Client: How does an antibody grip a surface crowded with charges of both signs, where any polar contact has to compete with water? That is the problem at this site on a universal stress protein from Solirubrobacter.

The target sequence is: MNAIVIGTDGSPGAEAAIQKVLELVRGTGATVHLVCAYPGRSALERIGMTGKSDPVDLRGVAHDVVSRDEHRFDDAGLKVEKHVRAGDPAHTILDVADEQHADLIVVGAGGTPGHRRLMLGGVAGKLAHNAQTSLLIVHPS

The starting antibody Fv is: VH: DVQLQESGPSLVKPSQTLSLTCSVTGDSDDDSYWSWIRKFPGNRLEYMGYVYGGGKTKYNPSLKSRISITRDTSKNQYYLDLNSVTTEDTATYYCANRRYDYWGQGTLVTVSA VL: DIVLTQSPATLSVTPGNSVSLSCRASQSVGENLHWYQQKSHESPRLLIKYASLLHSGIPSRFRGRGRGTRFRLSINSVETEDFGMYFCQQDDSKVYTFGGGTKLEIK

The two are predicted to dock like this:
């Protein structure tokens, strides 16, 4: 196993995904690709997130997410690459997986905590339908 | 707002340990990264290392055998120890947080016999 | 270590004119490059994060560009308060590094 893509957004689901990867790939020499997508300007305008005097910077927030997640791998002896892009999370994850020739894509299941998971969250569901790379969907404990 | 202030000796003799404290006041830290950076005469900046969540550290490899960064969360303080100093360690030392958008004022440490 | 090379070392400008400062990385840092200003006897001040994102409270005359190995900081219509040192810094690798700086001085 050479390349693993992890979709992350700083959520508990993303935390579970990261923890599972740490358990699976410690000592394998794999490269971990952390992927965080953020909405572009037009997407931000559609959801009404314009109350700030300077536009913050969801790109900066996404960078902070992957940087914090990167440090989770400091003791694991793995190479980590960070990917921050504007766009749909599922498409972004697929694009990075294709570019990096990933062996595995890992994401959290999403959805409401505490529910039986009869349906995948939006990102996990899109990946399940569209990924051509092995996909691991991690459920929080 | 967060305020950082370095404290410690301004003069240290060669071969001794340089010990500095970063005291943090204001809002609680929400990214938990605390860095030490130094500026040599001639304006060269060197990243020394950081401590983050749970007390894990990452050090500049050029300093790894000599550096220790620790924390006391009950006092909201972060510490730098640099062992076996030489005159080449004379610099202004800064602590910084939140990807360097909060910096202390800096403290000049001179290493001299 | 990723070496950041800043040029020019010194840039003399008359207030009101515009300038551009360069930072070149020895290997790709993606967008993980940041710009700081440091005036005499002051701490560094963050200007631009992630290559092009203006930090809160920084005047819009500052602008960052770049990706990969080549980055620029532009200052439109330099003001007297802008004189000082400018450093780029990368945090793409675990060993964070700074450029050697560019001194912006009055012509």
């Amino acid at each position: 196993m050479n390349a693993i893509v992890i979709g992350t957004d700083g959520s508990p689901g993303a935390e579970a995904a990261i923890q599972k990867v740490l358990e699976l790939v410690r000592g394998t020499g794999a490269t971990v690709h952390l992927v965080c997508a953020y909405p572009g300007r037009s997407a931000l305008e559609r959801i009404g997130m314009t109350g700030k005097s300077d536009p913050v910077d969801l790109r900066g927030v996404a960078h902070d997410v992957v940087s914090r997640d990167e440090h989770r791998f400091d003791d694991a002896g793995l190479k980590v690459e960070k990917h921050v892009r504007a766009g749909d999370p599922a498409h972004t994850i697929l694009d990075v997986a294709d570019e990096q020739h990933a062996d595995l894509i890992v994401v959290g299941a999403g959805g409401t905590p505490g529910h039986r998971r009869l349906m995948l969250g939006g990102v996990a569901g899109k990946l399940a339908h569209n990924a051509q790379t092995s996909l691991l969907i991690v459920h929080p404990s | 707002d967060v305020q950082l202030q370095e404290s410690g000796p301004s003069l240290v003799k060669p071969s001794q340990t340089l010990s500095l404290t970063c005291s943090v006041t204001g809002d609680s830290d929400d990214d938990s990264y605390w860095s030490w950076i130094r500026k040599f005469p001639g304006n060269r900046l060197e990243y020394m290392g950081y401590v983050y969540g749970g007390g894990k550290t990452k050090y500049n490899p050029s300093l790894k055998s000599r550096i220790s960064i620790t924390r006391d969360t009950s006092k909201n303080q972060y510490y730098l120890d640099l062992n076996s100093v030489t005159t080449e360690d004379t610099a202004t030392y800064y602590c910084a947080n939140r990807r360097y958008d909060y910096w202390g004022q800096g403290t000049l440490v001179t290493v001299s016999a | 270590d990723i070496v950041l090379t800043q040029s020019p070392a010194t840039l003399s400008v008359t207030p009101g004119n515009s300038v551009s400062l360069s930072c070149r990385a020895s290997q790709s840092v993606g967008e993980n490059l940041h710009w700081y200003q440091q005036k005499s006897h002051e701490s560094p001040r963050l200007l631009i994060k992630y290559a092009s994102l203006l930090h809160s409270g920084i005047p819009s005359r500052f602008r960052g560009r770049g990706r990969g190995t080549r980055f620029r900081l532009s200052i439109n219509s330099v003001e007297t308060e802008d004189f000082g040192m400018y450093f780029c810094q990368q945090d793409d690798s675990k060993v964070y590094t700074f450029g050697g700086g560019t001194k912006l001085e009055i012509k």

Consultant: The site is mostly helix, running from V56 to R72, plus a loop bearing D74 and D75 and a strand bearing E81, K82 and V84. Binder residues take HC for heavy chain or LC for light chain, numbered sequentially along each; unprefixed residues are the target's. Structures and binding changes alike are computed from modelled interfaces, not measured. Each candidate is compared with the working design, the best so far.

Client: How does LC Y96L, in CDR-L3, fare?

Consultant: It scores far below the working design. The tyrosine only grazes H71, yet with leucine the complex cannot be placed reliably. So faint a contact doesn't explain the drop; perhaps the ring supports the neighbouring loops.

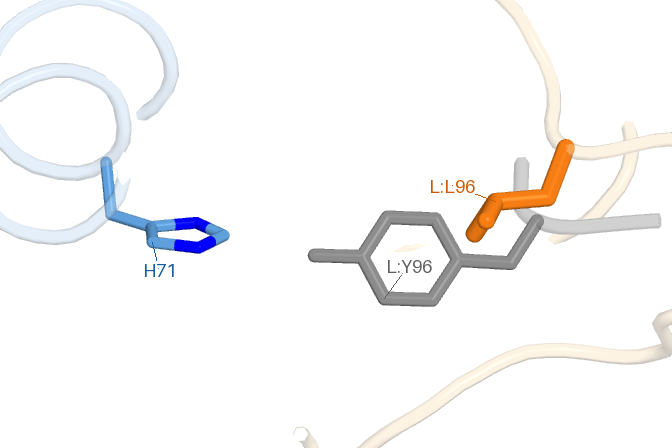
LC Y96L is shown beside H71, with the old side chain gray, the new one orange and target residues blue. Each close-up shows one of several predicted models, with close polar atoms joined by dashes; the text goes by what most predictions agree on, which may be fewer bonds.

Client: What about HC D31L in CDR-H1 with LC Y50K in CDR-L2?

Consultant: That candidate scores far below, with no dependable pose. HC D31 merely brushes R68, whereas LC Y50 lies against G60 and H63, hydrogen-bonds to D64 and bonds through its backbone to R59. Glycine leaves room for a flat ring, which lysine would imitate poorly, but either edit could be responsible.

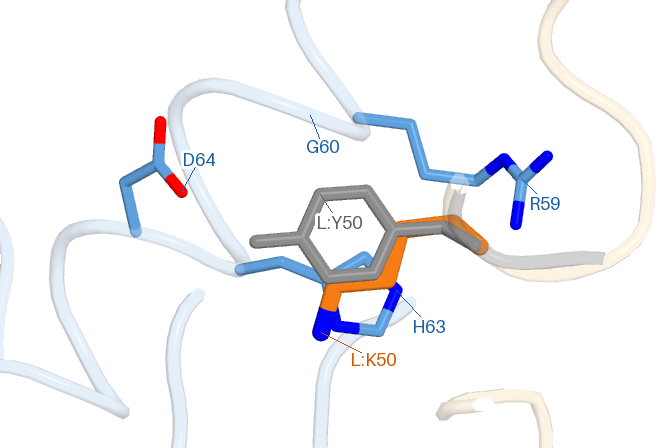
LC Y50K is shown with target R59, G60, H63 and D64, the variant laid onto the earlier design's pose.

Client: And HC Y33V in CDR-H1 with LC E31Y in CDR-L1?

Consultant: Together they score far below. HC Y33 packs against H71 and hydrogen-bonds to it and to the S67 backbone. LC E31 forms a salt bridge with R59 and a hydrogen bond with H63. The pair removes both a hydroxyl and a charge, and the resulting pose is too uncertain to separate their effects.

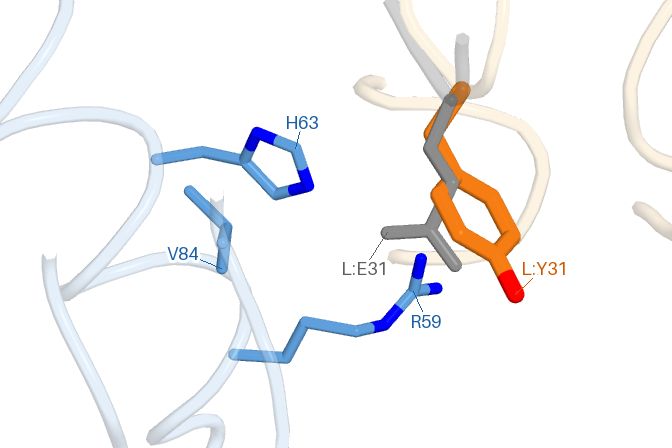
LC E31Y is shown with target R59, H63 and V84.

Client: Suppose HC K56N in CDR-H2 goes with LC D91G in CDR-L3.

Consultant: The pair scores far below, and its placement is unresolved. HC K56 sits at the fringe of D75, while LC D91 bonds to K82 through its backbone. Glycine keeps that backbone but may loosen the loop, and asparagine gives up a positive charge near an acid. Neither explanation is isolated.

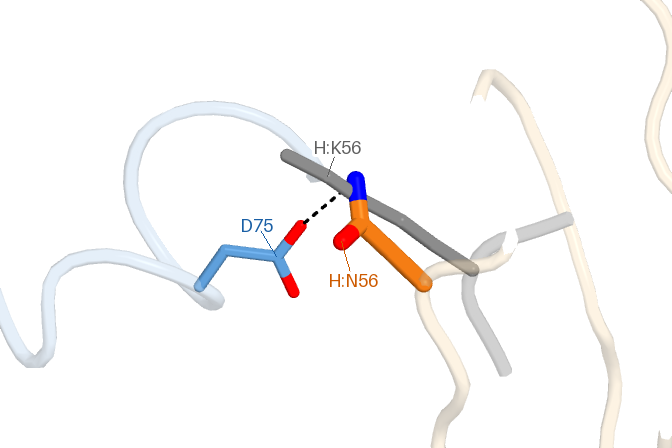
HC K56N is shown beside target D75.

Client: What comes of HC Y50L in CDR-H2 with LC L53N in CDR-L2?

Consultant: A score far below the working design. HC Y50 both packs against H71 and hydrogen-bonds to it, a bond leucine cannot supply. LC L53 rests on D57 and R59, where asparagine would offer less nonpolar surface. Both losses are plausible, though no trustworthy pose emerges to confirm them.

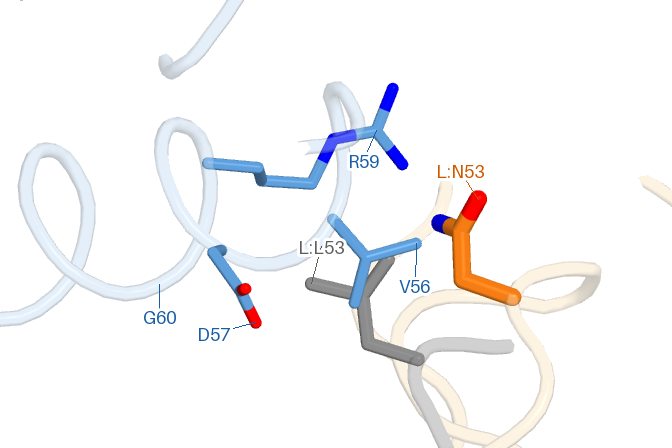
LC L53N is shown with target V56, D57, R59 and G60.

Client: How about HC R99N in CDR-H3 with LC D92R in CDR-L3?

Consultant: This candidate scores below. HC R99 has a salt bridge to D64 that neutral asparagine cannot keep. LC D92 only skims E70 and K82, and arginine reverses its charge. With the new pose uncertain, neither edit can be judged alone.

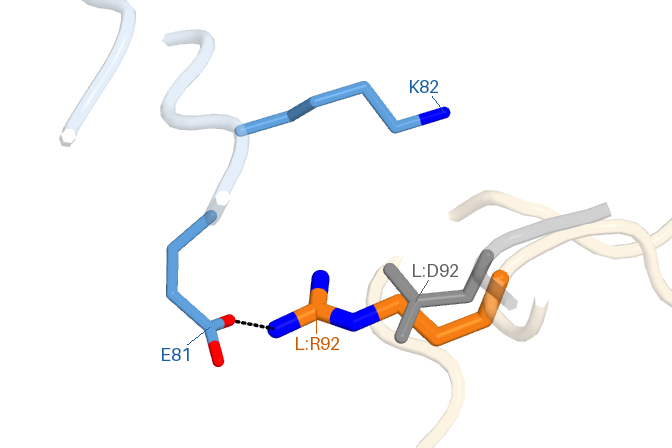
LC D92R is shown with target E81 and K82.

Client: What does HC Y52L do by itself, in CDR-H2?

Consultant: It scores below and leaves the docking in doubt. The tyrosine leans on H71 and hydrogen-bonds to that residue's backbone and to D74. Leucine has neither ring nor hydroxyl, so nonpolar bulk alone appears insufficient here.

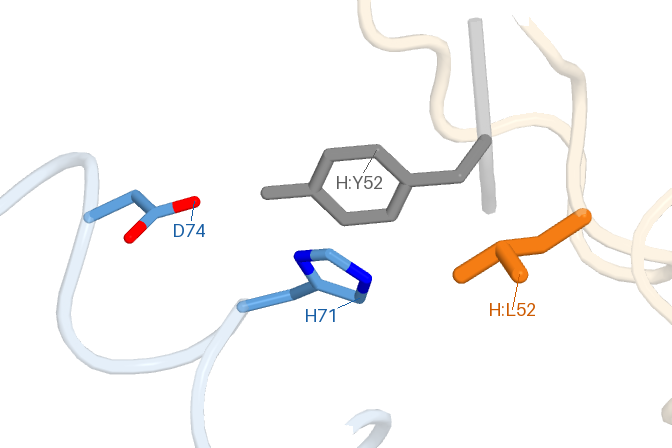
HC Y52L is shown with target H71 and D74.

Client: And LC N32F in CDR-L1 with LC K94R in CDR-L3?

Consultant: These score far above, and both are carried into the working design. LC F32 trades asparagine's hydrogen bond to H63 for packing against H63, V66 and K82. LC R94 retains lysine's salt bridge to D74 and packing on E70, adding hydrogen bonds to the backbones of F73 and L78.

The ring plausibly covers exposed nonpolar surface, while arginine's broad head reaches more partners, but the credit belongs to the pair. Elsewhere, LC Y50 gains packing on D64, LC L53 shifts from D57 to V56, and HC Y33 loses its bond to S67.

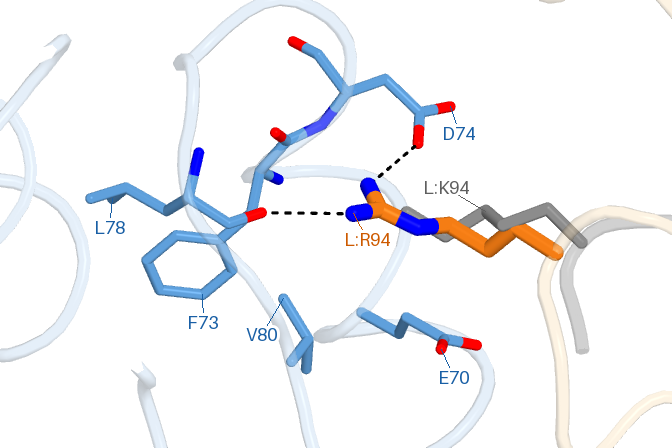
LC K94R is shown with target E70, F73, D74, L78 and V80.

Client: Where does HC K58R, in CDR-H2, land?

Consultant: It scores below the new working design. Lysine hardly reaches D74; arginine packs against it and forms a salt bridge with D75, as HC K56 now does too. However, HC Y50 loses a hydrogen bond to D74, LC Y50 its packing on D64, and LC R94 its packing on E70. The new ion pairs seem not to repay those losses.

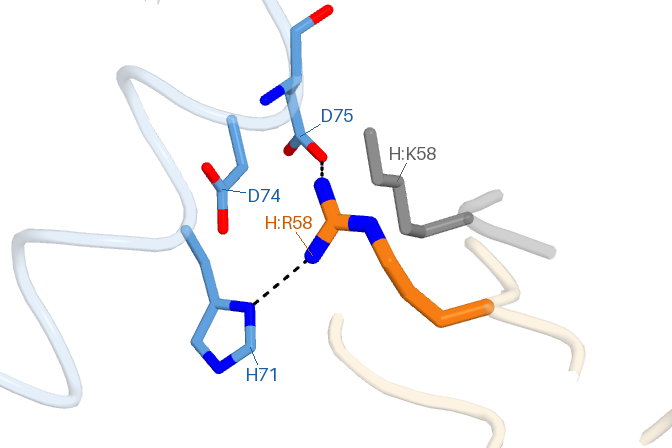
HC K58R is shown with target H71, D74 and D75.

Client: What happens with LC L53I in CDR-L2 and LC D92K in CDR-L3?

Consultant: The pair scores above and joins the working design. Isoleucine keeps leucine's contact with V56 and adds R59. LC K92 replaces a marginal aspartate with a salt bridge to E81 and a hydrogen bond to the K82 backbone. LC R94 exchanges its backbone partners for a salt bridge to E70 and a hydrogen bond to H71, and LC Y96 bonds to E70. A positive charge likely suits these nearby acids, though the isoleucine may contribute too.

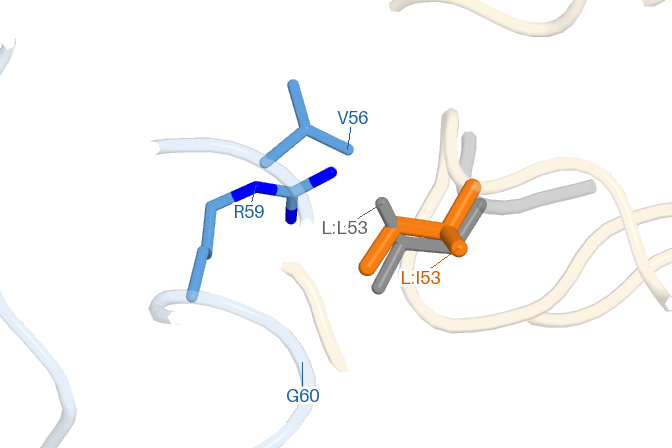
LC L53I is shown with target V56, R59 and G60.

Client: And HC Y33P, in CDR-H1?

Consultant: Proline scores above and is carried forward. By this stage the tyrosine only packs against H71, and proline does likewise. Around it, HC Y52 gains packing on H71, HC Y50 gains packing on D74, and HC K56 bonds to the R72 backbone. A compact, rigid residue may let CDR-H2 settle closer.

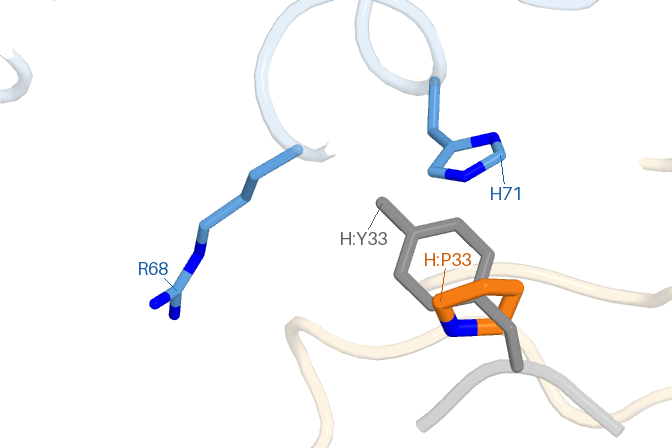
HC Y33P is shown with target R68 and H71.

Client: How does HC K58H with LC E31Y compare?

Consultant: It scores far below. LC Y31 still lies against R59 and H63, but without glutamate's salt bridge and hydrogen bond. Histidine loses lysine's faint touch on D74, LC Y96 lets go of E70, and HC K56 approaches the like-charged R26. Both candidates containing LC E31Y fall steeply, which suggests the acid matters, although each has another edit.

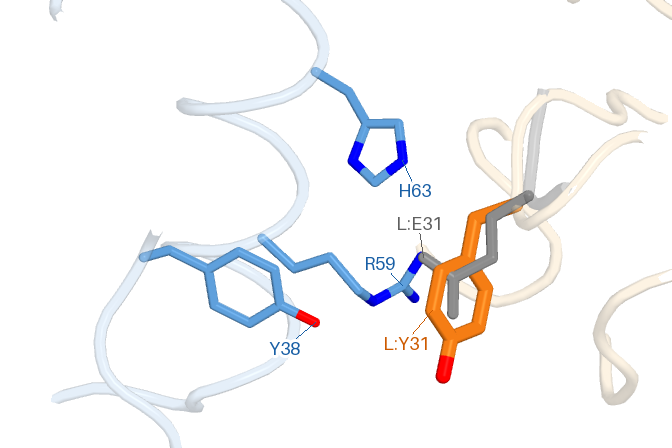
LC E31Y is shown with target Y38, R59 and H63.

Client: What about LC S52D in CDR-L2 with LC D91S in CDR-L3?

Consultant: That combination scores far below. Aspartate turns serine's hydrogen bond to R59 into a salt bridge, and LC S91 preserves the backbone bond to K82. Yet R59 loses its packing with LC E31 and its bond to the LC Y50 backbone, and HC K56 releases R72. The new charge may disturb the arrangement around R59, but LC D91S could also contribute.

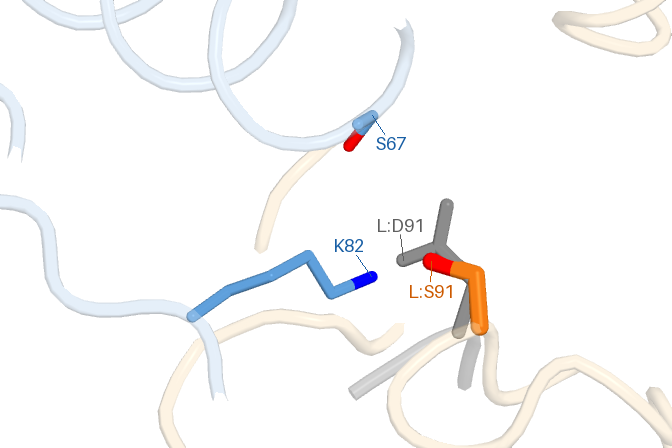
LC D91S is shown with target S67 and K82.

Client: And LC S52D paired with HC K58R?

Consultant: This one scores below. The salt bridge to R59 again replaces the hydrogen bond, while arginine, like lysine, scarcely meets D74. HC K56 comes close to R26, a possible source of repulsion.

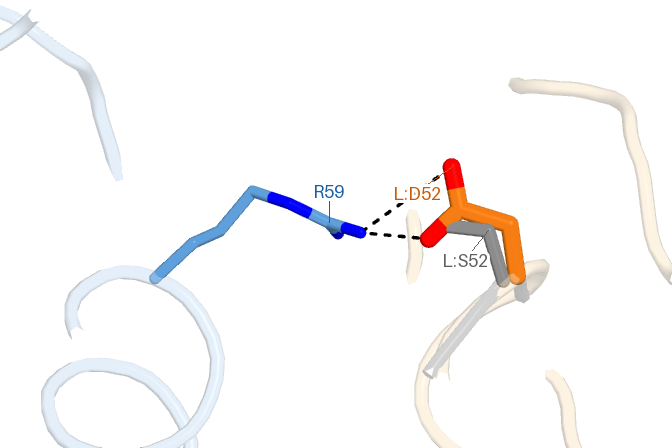
LC S52D is shown beside target R59.

Client: What does LC S52D do alone?

Consultant: Alone it scores far below, so this edit suffices for a large predicted loss. It makes the same salt bridge, and HC K56 again nears R26. R59 already pairs with LC E31, so a second acid may pay to shed water for little return. The contacts don't explain why the drop is smaller alongside HC K58R.

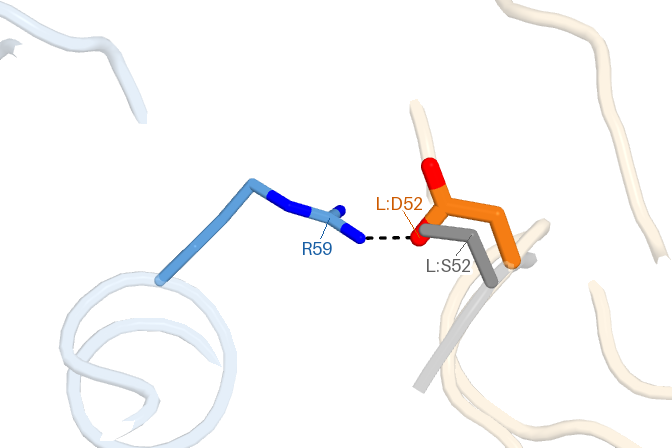
LC S52D is shown with target R59.

Client: And HC K58R alone, on the present working design?

Consultant: It scores about level and is not adopted. Either side chain stays at the margin of D74. LC R94 gains a bond to the L78 backbone and packing on V80, while HC K56 loses packing on D74 and LC Y96 its bond to E70. These changes may cancel. The edit scores below on the earlier design, so its effect seems to depend on its surroundings.

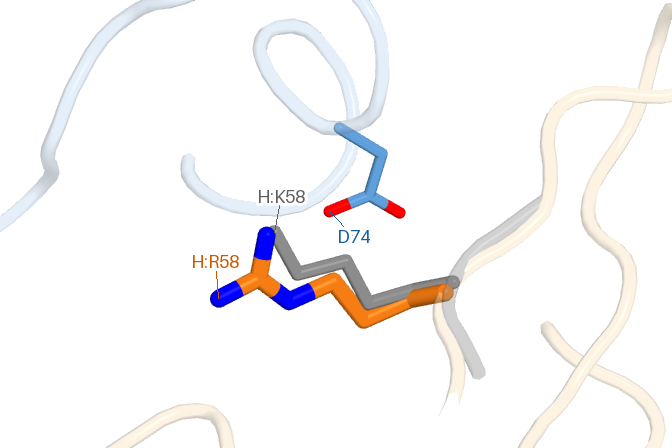
HC K58R is shown beside target D74.

Client: How does HC G54S, in CDR-H2, turn out?

Consultant: It scores below. Glycine has no lasting target contact, and serine adds a hydrogen bond to D75. But HC Y50 loses its packing on H71 and its bonds to H71 and D74. The added side chain may shift the loop, buying a peripheral bond at the expense of central ones.

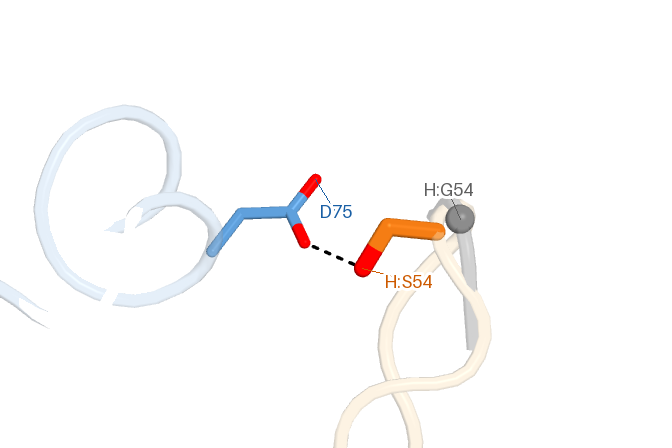
HC G54S is shown beside target D75, the old binder laid onto the new pose.

Client: Which design comes out best overall?

Consultant: The one carrying HC Y33P with LC N32F, L53I, D92K and K94R. It scores far above the start, and its interface is predicted with confidence.

Its sequence is: VH: DVQLQESGPSLVKPSQTLSLTCSVTGDSDDDSPWSWIRKFPGNRLEYMGYVYGGGKTKYNPSLKSRISITRDTSKNQYYLDLNSVTTEDTATYYCANRRYDYWGQGTLVTVSA VL: DIVLTQSPATLSVTPGNSVSLSCRASQSVGEFLHWYQQKSHESPRLLIKYASILHSGIPSRFRGRGRGTRFRLSINSVETEDFGMYFCQQDKSRVYTFGGGTKLEIK

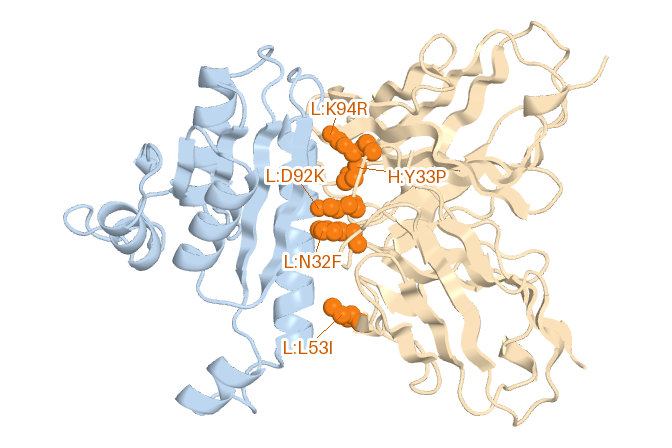
The whole final complex is shown with the target pale blue, the binder pale orange and side chains that differ from the start as orange spheres.

Client: So what does this target want from a binder?

Consultant: The predictions favor rings along the helix: HC Y50, HC Y52 and compact HC P33 around H71, LC Y50 over G60, H63 and D64, and LC F32 across H63, V66 and K82. At R59 they favor an acid, LC E31, accompanied by neutral LC S52 and nonpolar LC I53, which also covers V56. Positive side chains suit the other end, with LC R94 pairing with E70 and D74, HC K56 against D74 and D75, and LC K92 reaching the K82 backbone beside LC D91. Several of these preferences rest on paired edits, so their individual worth is uncertain.

The predictions argue against leucine in place of HC Y52 or LC Y96, an extra acid at LC position 52, and serine at HC position 54. A new salt bridge or hydrogen bond is no guarantee of better predicted binding, especially when it displaces contacts around H71 or R59.